# Side-chain swaps in a nanobody against an Escherichia coli Ig-like domain

The surface covered by the binder was a patch of β-strands and adjoining loops on the target, an Ig-like domain-containing protein from Escherichia coli. The binder was a nanobody (VHH) of 126 residues.

Target sequence: PASASVKVGATTTLTFTVKPDGASDKAISVHSSDPQTATVTLNGLVATVKGVKQGSVSIVGMTADGNFVAVAAVAVSAAG

Starting binder sequence: QVQLQESGGGLVAAGGSLRLSCAASGNTSDIFITGWYRQAPGKERELVASIFSFGLTYYADSVKGRFTISRDNAKNTVYLAMASLKPEDTAVYYCAALSRSQFYGITNLPTEMAYWGQGTQVTVSS

The predicted pose of the binder on its target:
């Protein structure tokens, strides 16, 4: 469920689902594949993505142990 | 298709260093993740370090501060610099890669990687 869109200058949120079986550390980190296109910040399991420039990026959520990686595709569209 | 070739393994004394290389050939432009995994005798294959195409790196806790993953895009080669080696680092080390089109969100097993090298033995003597 790992796509979203946002306009330049706007924000949207993503909630990363972590499969809990066998996971000992559910803390995650988030990363943008290109912060010049979209930036991301994290509060808990909710990432806020801000569009910066028209384009596409991947927002990556990763558990502290690295065994679970989730990627969301984000399209940033022009404001008009 | 992508082919991966590891090199650089061998026998080293505890406290020593080695650098492993994973040279990729074929349709390398679609590679999204490259990782190093290791498997010690009697143990499951485990992730050691990985690098995304956009530069993000990950390290297992057991190797943080001692191992560094890097990539040379001009040579299509990913390196694992291993320092301060310990006997518990002894294992067969495997390079693996996954293309963007083959990544579907969650990897829970090493076998989710699409391409594997043959493995290179690293042995750290006490």
């Amino acid at each position: 469920p790992a796509s979203a869109s946002v306009k330049v200058g706007a924000t949207t949120t993503l909630t990363f689902t972590v499969k809990p079986d066998g996971a000992s550390d559910k803390a995650i980190s988030v990363h943008s594949s290109d912060p010049q296109t979209a930036t991301v910040t994290l509060n808990g399991l909710v990432a806020t993505v801000k569009g910066v420039k028209q384009g596409s990026v991947s927002i990556v959520g990763m558990t502290a142990d690295g065994n679970f990686v989730a990627v969301a595709a984000v399209a940033v569209s022009a404001a008009g | 298709q992508v082919q991966l070739q590891e090199s650089g393994g061998g026998l080293v004394a505890a406290g020593g260093s080695l650098r492993l290389s994973c040279a990729a050939s074929g349709n390398t432009s679609d590679i999204f993740i490259t990782g190093w995994y290791r498997q010690a005798p009697g143990k499951e294959r485990e992730l050691v370090a990985s690098i995304f195409s956009f530069g993000l790196t990950y390290y297992a806790d057991s190797v943080k501060g001692r191992f560094t993953i890097s990539r040379d895009n001009a040579k299509n080669t990913v390196y694992l610099a291993m320092a301060s080696l310990k006997p518990e680092d002894t294992a067969v080390y495997y390079c693996a890669a996954l293309s963007r089109s083959q990544f579907y969100g969650i990897t829970n097993l090493p076998t989710e990687m699409a391409y594997w090298g043959q493995g290179t033995q690293v042995t750290v003597s006490s």

All structures and binding effects described here were computed, not measured. Residues are numbered sequentially along each chain, not by an antibody scheme. At each step, swaps were made in the current lead, meaning the best binder design up to that point, and the variant was compared with it.

## 1. Y58→K + R100→Y

Predicted binding to the target, given Y58→K + R100→Y, dropped. The swaps put a positive charge in place of an aromatic ring in CDR2 and did the reverse in CDR3. Neither the starting design nor the variant could be placed reliably on the target, so no contact accounted for the drop. The starting design remained the lead.

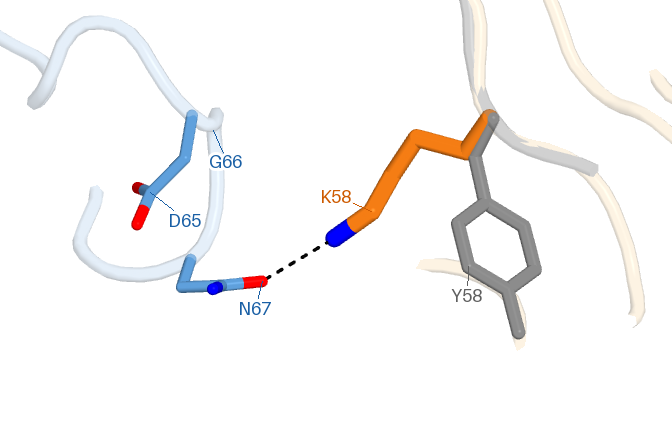
Y58→K near target D65, G66 and N67, with the old binder laid onto the new pose, the old side chain in gray, the new one in orange and target residues in blue. Dashes in these pictures mark polar contacts in a single prediction; the text follows the consensus of the predictions, so the two can differ.

## 2. I106→M + N108→Q

Relative to the current lead, I106→M + N108→Q gave an approximately equivalent binder in the prediction. Both CDR3 swaps were conservative, keeping a hydrophobic side chain at 106 and an amide at 108. The binding geometry stayed uncertain, and the pair was not kept.

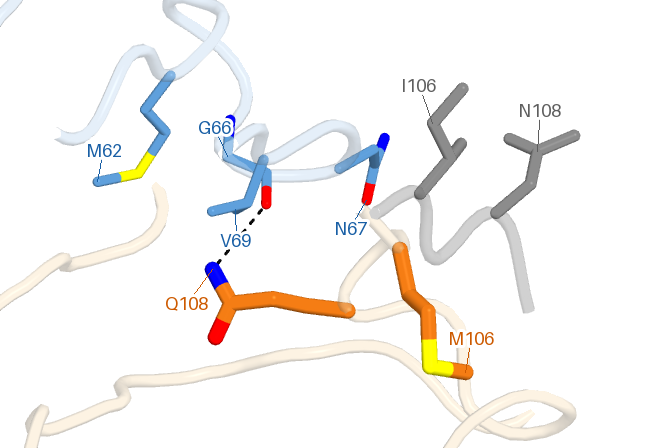
I106→M + N108→Q with target M62, G66, N67 and V69, the old binder superposed on the new pose.

## 3. F32→M + R100→N

For the F32→M + R100→N variant, computed affinity fell relative to the current lead. CDR1 exchanged a rigid ring for a flexible chain, and CDR3 lost a positive charge. Without a dependable model of either complex, the cause could not be traced. The variant was discarded.

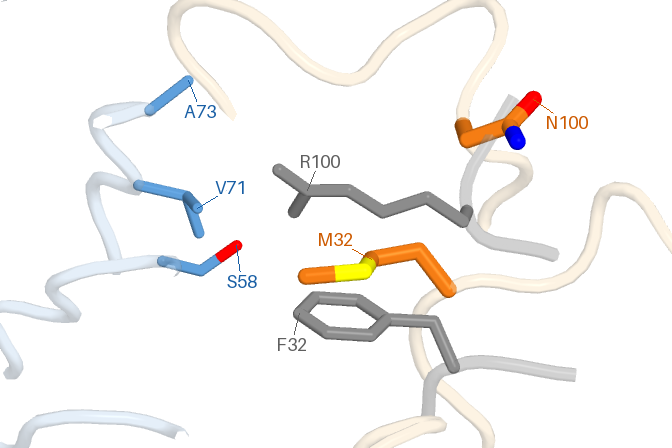
Binder swaps F32→M + R100→N with target S58, V71 and A73.

## 4. L56→E + N108→H

Against the target, the L56→E + N108→H variant was predicted to perform worse than the current lead. An acid replaced a hydrophobic CDR2 residue, and an imidazole replaced the CDR3 amide. The binder's position was again unresolved, leaving no structural explanation, and the lead was unchanged.

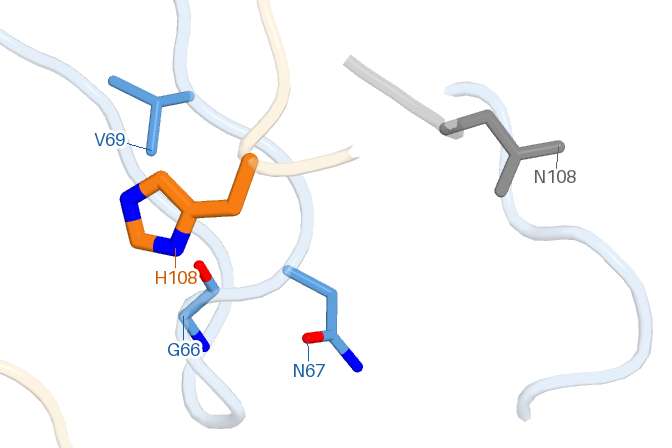
N108→H with target G66, N67 and V69, the old binder overlaid on the new pose.

## 5. F32→H

F32→H appeared to hurt modelled binding. Histidine kept a flat ring in CDR1 but made it smaller and more polar. As the only swap, it suggested a preference for a hydrophobic side chain at binder position 32, although no trustworthy contacts were available to confirm this. F32 was retained.

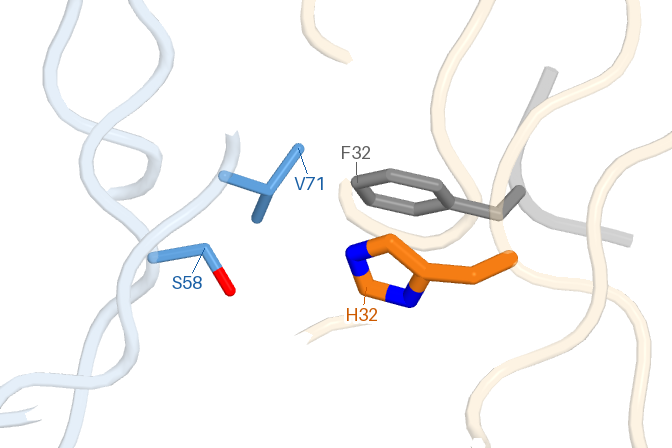
Binder swap F32→H beside target S58 and V71.

## 6. F52→V + L56→F

With F52→V + L56→F, predicted binding stayed about level. In effect, an aromatic ring moved from one CDR2 position to another while both stayed hydrophobic. The complex was still poorly defined, and neutral swaps could not be distinguished from opposing ones. Neither was adopted.

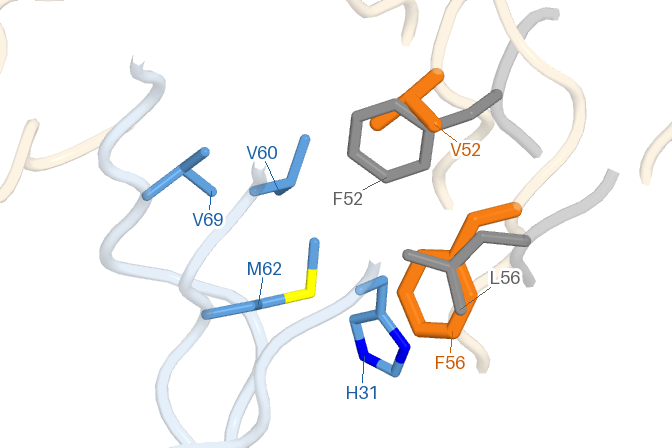
F52→V + L56→F with target H31, V60, M62 and V69.

## 7. F54→L + R100→F

Compared with the current lead, F54→L + R100→F was predicted to make a poorer binder. CDR2 lost a ring, while CDR3 gained one at the expense of a charge. No reliable arrangement of the chains emerged to show which change mattered, and the starting design stayed in place.

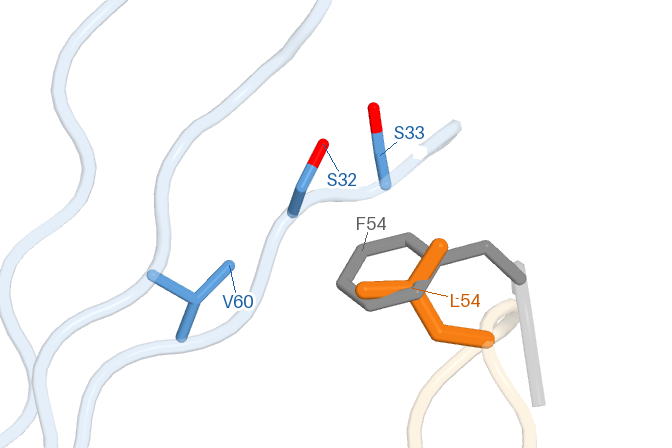
F54→L beside target S32, S33 and V60.

## 8. F103→I

For the F103→I variant, predicted affinity rose far above that of the current lead. The binder now took up a well-defined position, with I103 in CDR3 resting against target V71. Isoleucine and valine are natural hydrophobic partners, but phenylalanine is hydrophobic too, and its contacts in the starting design were unknown. The contact alone therefore did not explain the size of the gain. This variant became the current lead.

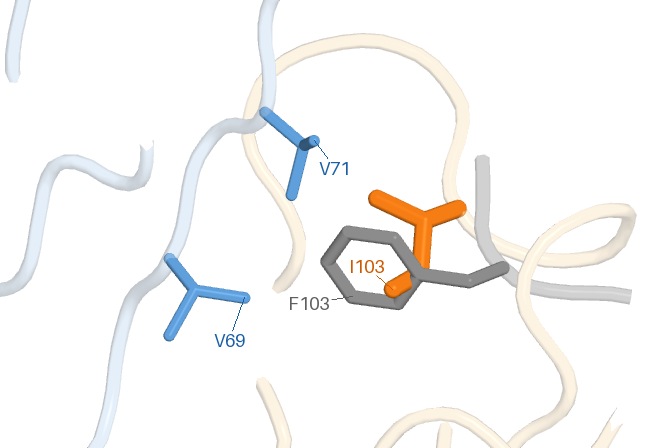
F103→I beside target V69 and V71.

## 9. F32→R

The F32→R variant performed far worse against the target than the current lead in the prediction. Binder F32 had lain against target S58, V60 and V71, whereas the arginine variant could no longer be placed with confidence. A charged group was probably ill suited to this valine-rich strand surface, a reading consistent with the loss for histidine in step 5. The swap was rejected.

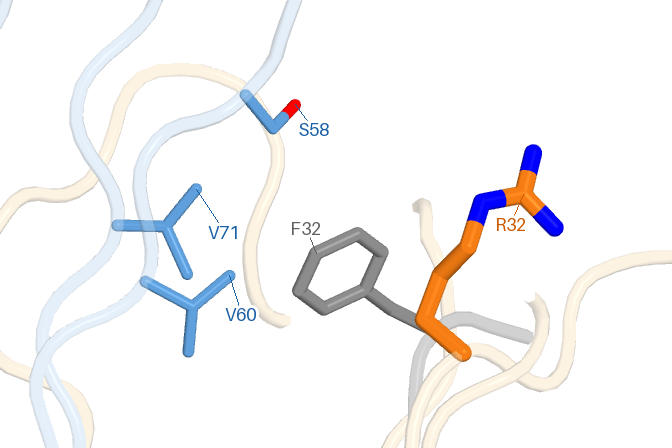
Binder swap F32→R with target S58, V60 and V71.

## 10. L109→F

L109→F appeared to hurt computed binding severely. In CDR3, L109 had touched target N67 and V69 and formed a main-chain hydrogen bond with N67. With phenylalanine the binder shifted, and F109 met target F16, T17, G61, M62, T63, F68, V69 and A70.

Its neighbours lost their hold: binder I106 left target T17, binder N108 left target F68, and the main-chain hydrogen bond between binder T107 and target V69 disappeared. The bulkier ring probably could not fit without breaking this backbone pairing, and its new contacts did not compensate. L109 was retained.

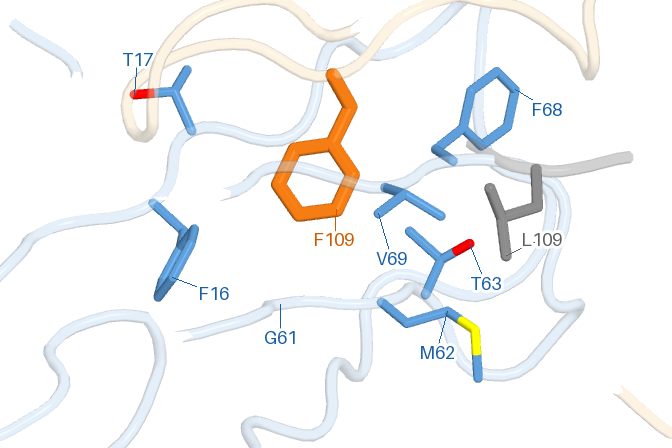
L109→F with target F16, T17, G61, M62, T63, F68 and V69, the old binder laid onto the new pose.

## 11. F52→L + N108→A

Given F52→L + N108→A, modelled binding dropped. Binder residue 52 still contacted target V60 and M62, residue 108 still contacted target F68, and binder T107 gained packing against target V69. These contacts did not explain the loss. The smaller side chains may have covered the same partners less fully, but neither swap was isolated. Both were discarded.

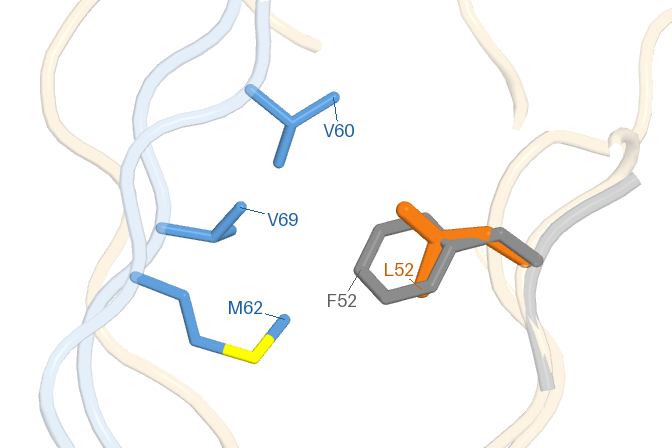
F52→L with target V60, M62 and V69.

## 12. T107→V + P110→L

Relative to the current lead, T107→V + P110→L made a better predicted binder. V107 kept the main-chain hydrogen bond to target V69 and also packed against that residue. L110 lay against target N67, as the proline had, and in CDR2 binder F54 gained a contact with target S32.

Valine resembles threonine in shape but carries a methyl in place of the hydroxyl, which plausibly suited the nonpolar V69. Removing proline may also have relaxed the CDR3 backbone. The contributions could not be separated, and both swaps were carried into the new lead.

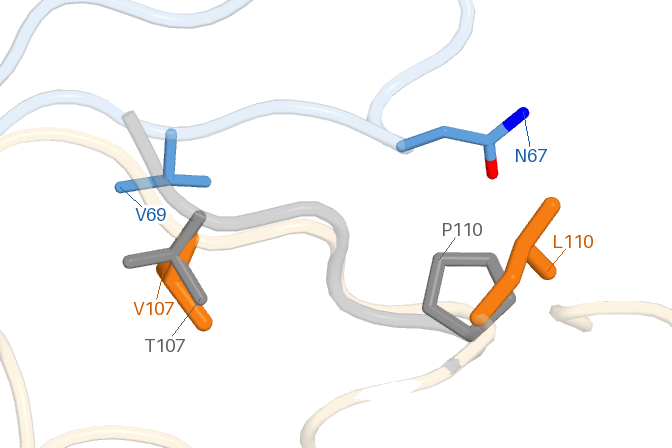
T107→V + P110→L with target N67 and V69.

## 13. Y58→W

For the Y58→W variant, expected affinity stayed roughly level with the current lead. Both rings lay against target M62, D65 and G66, while the hydrogen bond moved from the backbone of target D65 to that of A64. This loop seemed to accept either aromatic hydrogen-bond donor, with no evident benefit from extra size. The lead kept Y58.

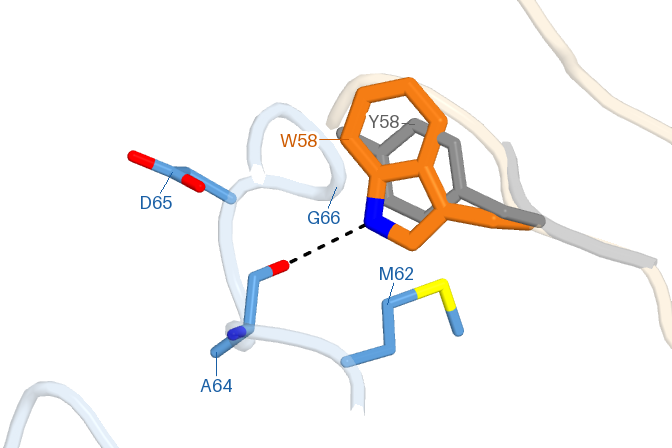
Binder swap Y58→W with target M62, A64, D65 and G66.

## 14. F52→G + Y58→R

Against the target, F52→G + Y58→R was computed to perform far worse than the current lead. Binder F52 had covered target V60, M62 and V69, and binder Y58 had packed against M62 and the D65–G66 loop. The variant had no well-defined binding mode. Glycine probably left the hydrophobic patch uncovered, and flexible arginine may have been a poor substitute for a ring, although their shares were unknown. Neither swap was kept.

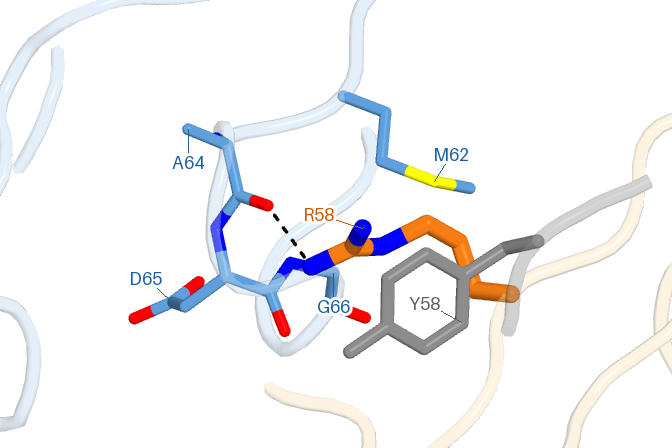
Binder swap Y58→R with target M62, A64, D65 and G66.

## 15. F54→W + R100→L

F54→W + R100→L seemed about neutral for predicted binding. W54 kept the contacts with target S33 and V60 but lost S32. Binder R100 had formed a hydrogen bond to target S58 and leaned on V71, whereas L100 touched target P1 instead. Binder V107 also stopped packing against target V69. The arginine's hydrogen bond thus appeared dispensable, unless the larger ring at 54 offset its loss. The lead was unchanged.

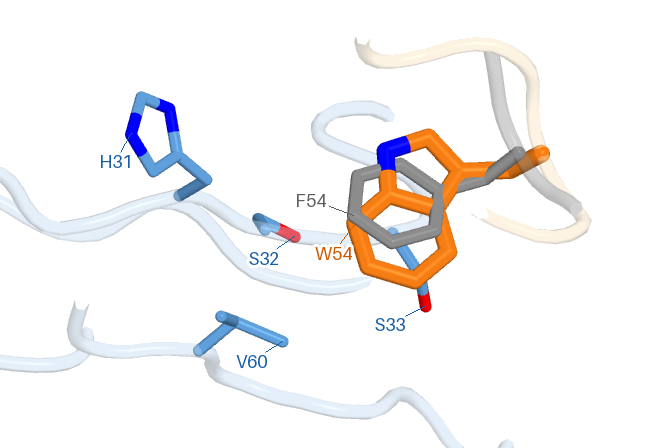
F54→W with target H31, S32, S33 and V60.

## 16. F54→N + L56→F

Predicted binding dropped steeply with F54→N + L56→F. Binder F54 had contacted target S32, S33 and V60, and binder L56 had contacted target H31 and M62. After the swaps, the binder's placement became uncertain.

A small polar amide probably covered V60 poorly. A preference for a ring at 54 would also fit steps 7 and 15, but each of these variants carried a second swap, and crowding by F56 could not be excluded. The pair was rejected.

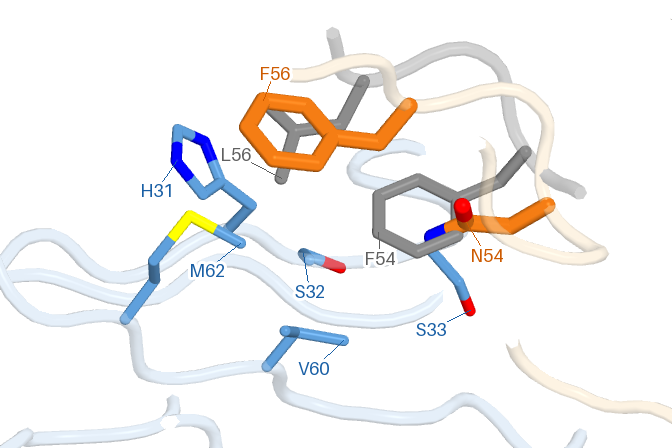
F54→N + L56→F with target H31, S32, S33, V60 and M62.

## 17. Y58→H + I103→F

Relative to the current lead, Y58→H + I103→F was predicted to give a better binder. Binder H58 kept the contacts with target M62, D65 and G66, and formed a hydrogen bond to the backbone of A64 instead of D65. F103 reached target V69 as well as V71, while binder V107 lost its packing against V69.

Both swaps were kept, and neither could be credited alone. The return of phenylalanine showed that isoleucine, despite its large predicted benefit in step 8, was not required once other positions had changed.

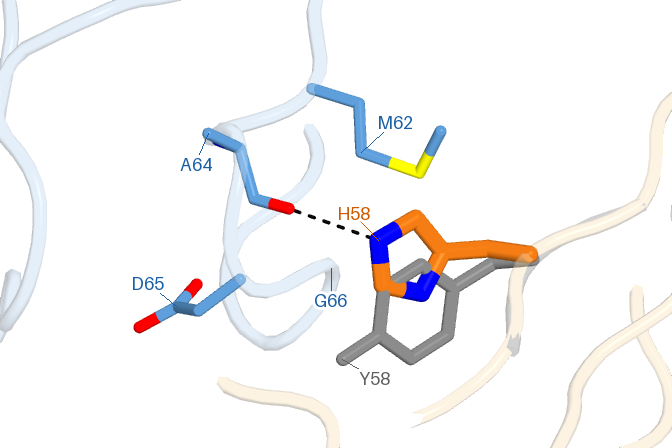
Binder swap Y58→H with target M62, A64, D65 and G66.

## Final design

The step 17 variant was the best overall. It differed from the start by Y58→H + T107→V + P110→L, was predicted to bind far better, and had a confidently modelled interface.

Final binder sequence: QVQLQESGGGLVAAGGSLRLSCAASGNTSDIFITGWYRQAPGKERELVASIFSFGLTHYADSVKGRFTISRDNAKNTVYLAMASLKPEDTAVYYCAALSRSQFYGIVNLLTEMAYWGQGTQVTVSS

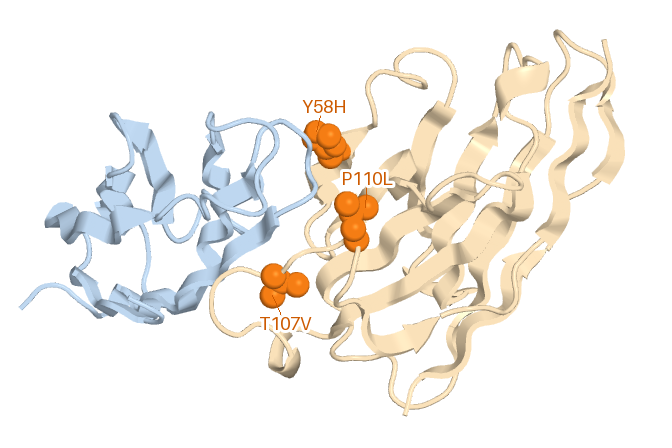
The whole final complex, with the target in pale blue, the binder in pale orange and the side chains that differ from the start as orange spheres.

## What this target wants from a binder

The predictions favored hydrophobic cover over target V60, M62, V69 and V71, supplied by binder F32, F52, F54 and F103. Isoleucine also served at 103, where the preference appeared to depend on the rest of the design. At the edge of this patch, binder L56 met target H31, and binder R100 formed a possibly replaceable hydrogen bond to target S58. Binder position 58 suited a ring able to hydrogen-bond to the backbone of target A64 or D65, whether histidine, tyrosine or tryptophan.

They also favored main-chain pairing of binder residues 107 and 109 with target V69 and N67, supported by binder I106 and N108 against target F68. The best-scoring version of this stretch had aliphatic side chains: valine at 107 and leucine at 109 and 110.

The clearest changes to avoid were a polar or charged residue at binder position 32 and a bulky ring at 109. Paired swaps also argued, less directly, against shrinking F52 or removing the ring at 54.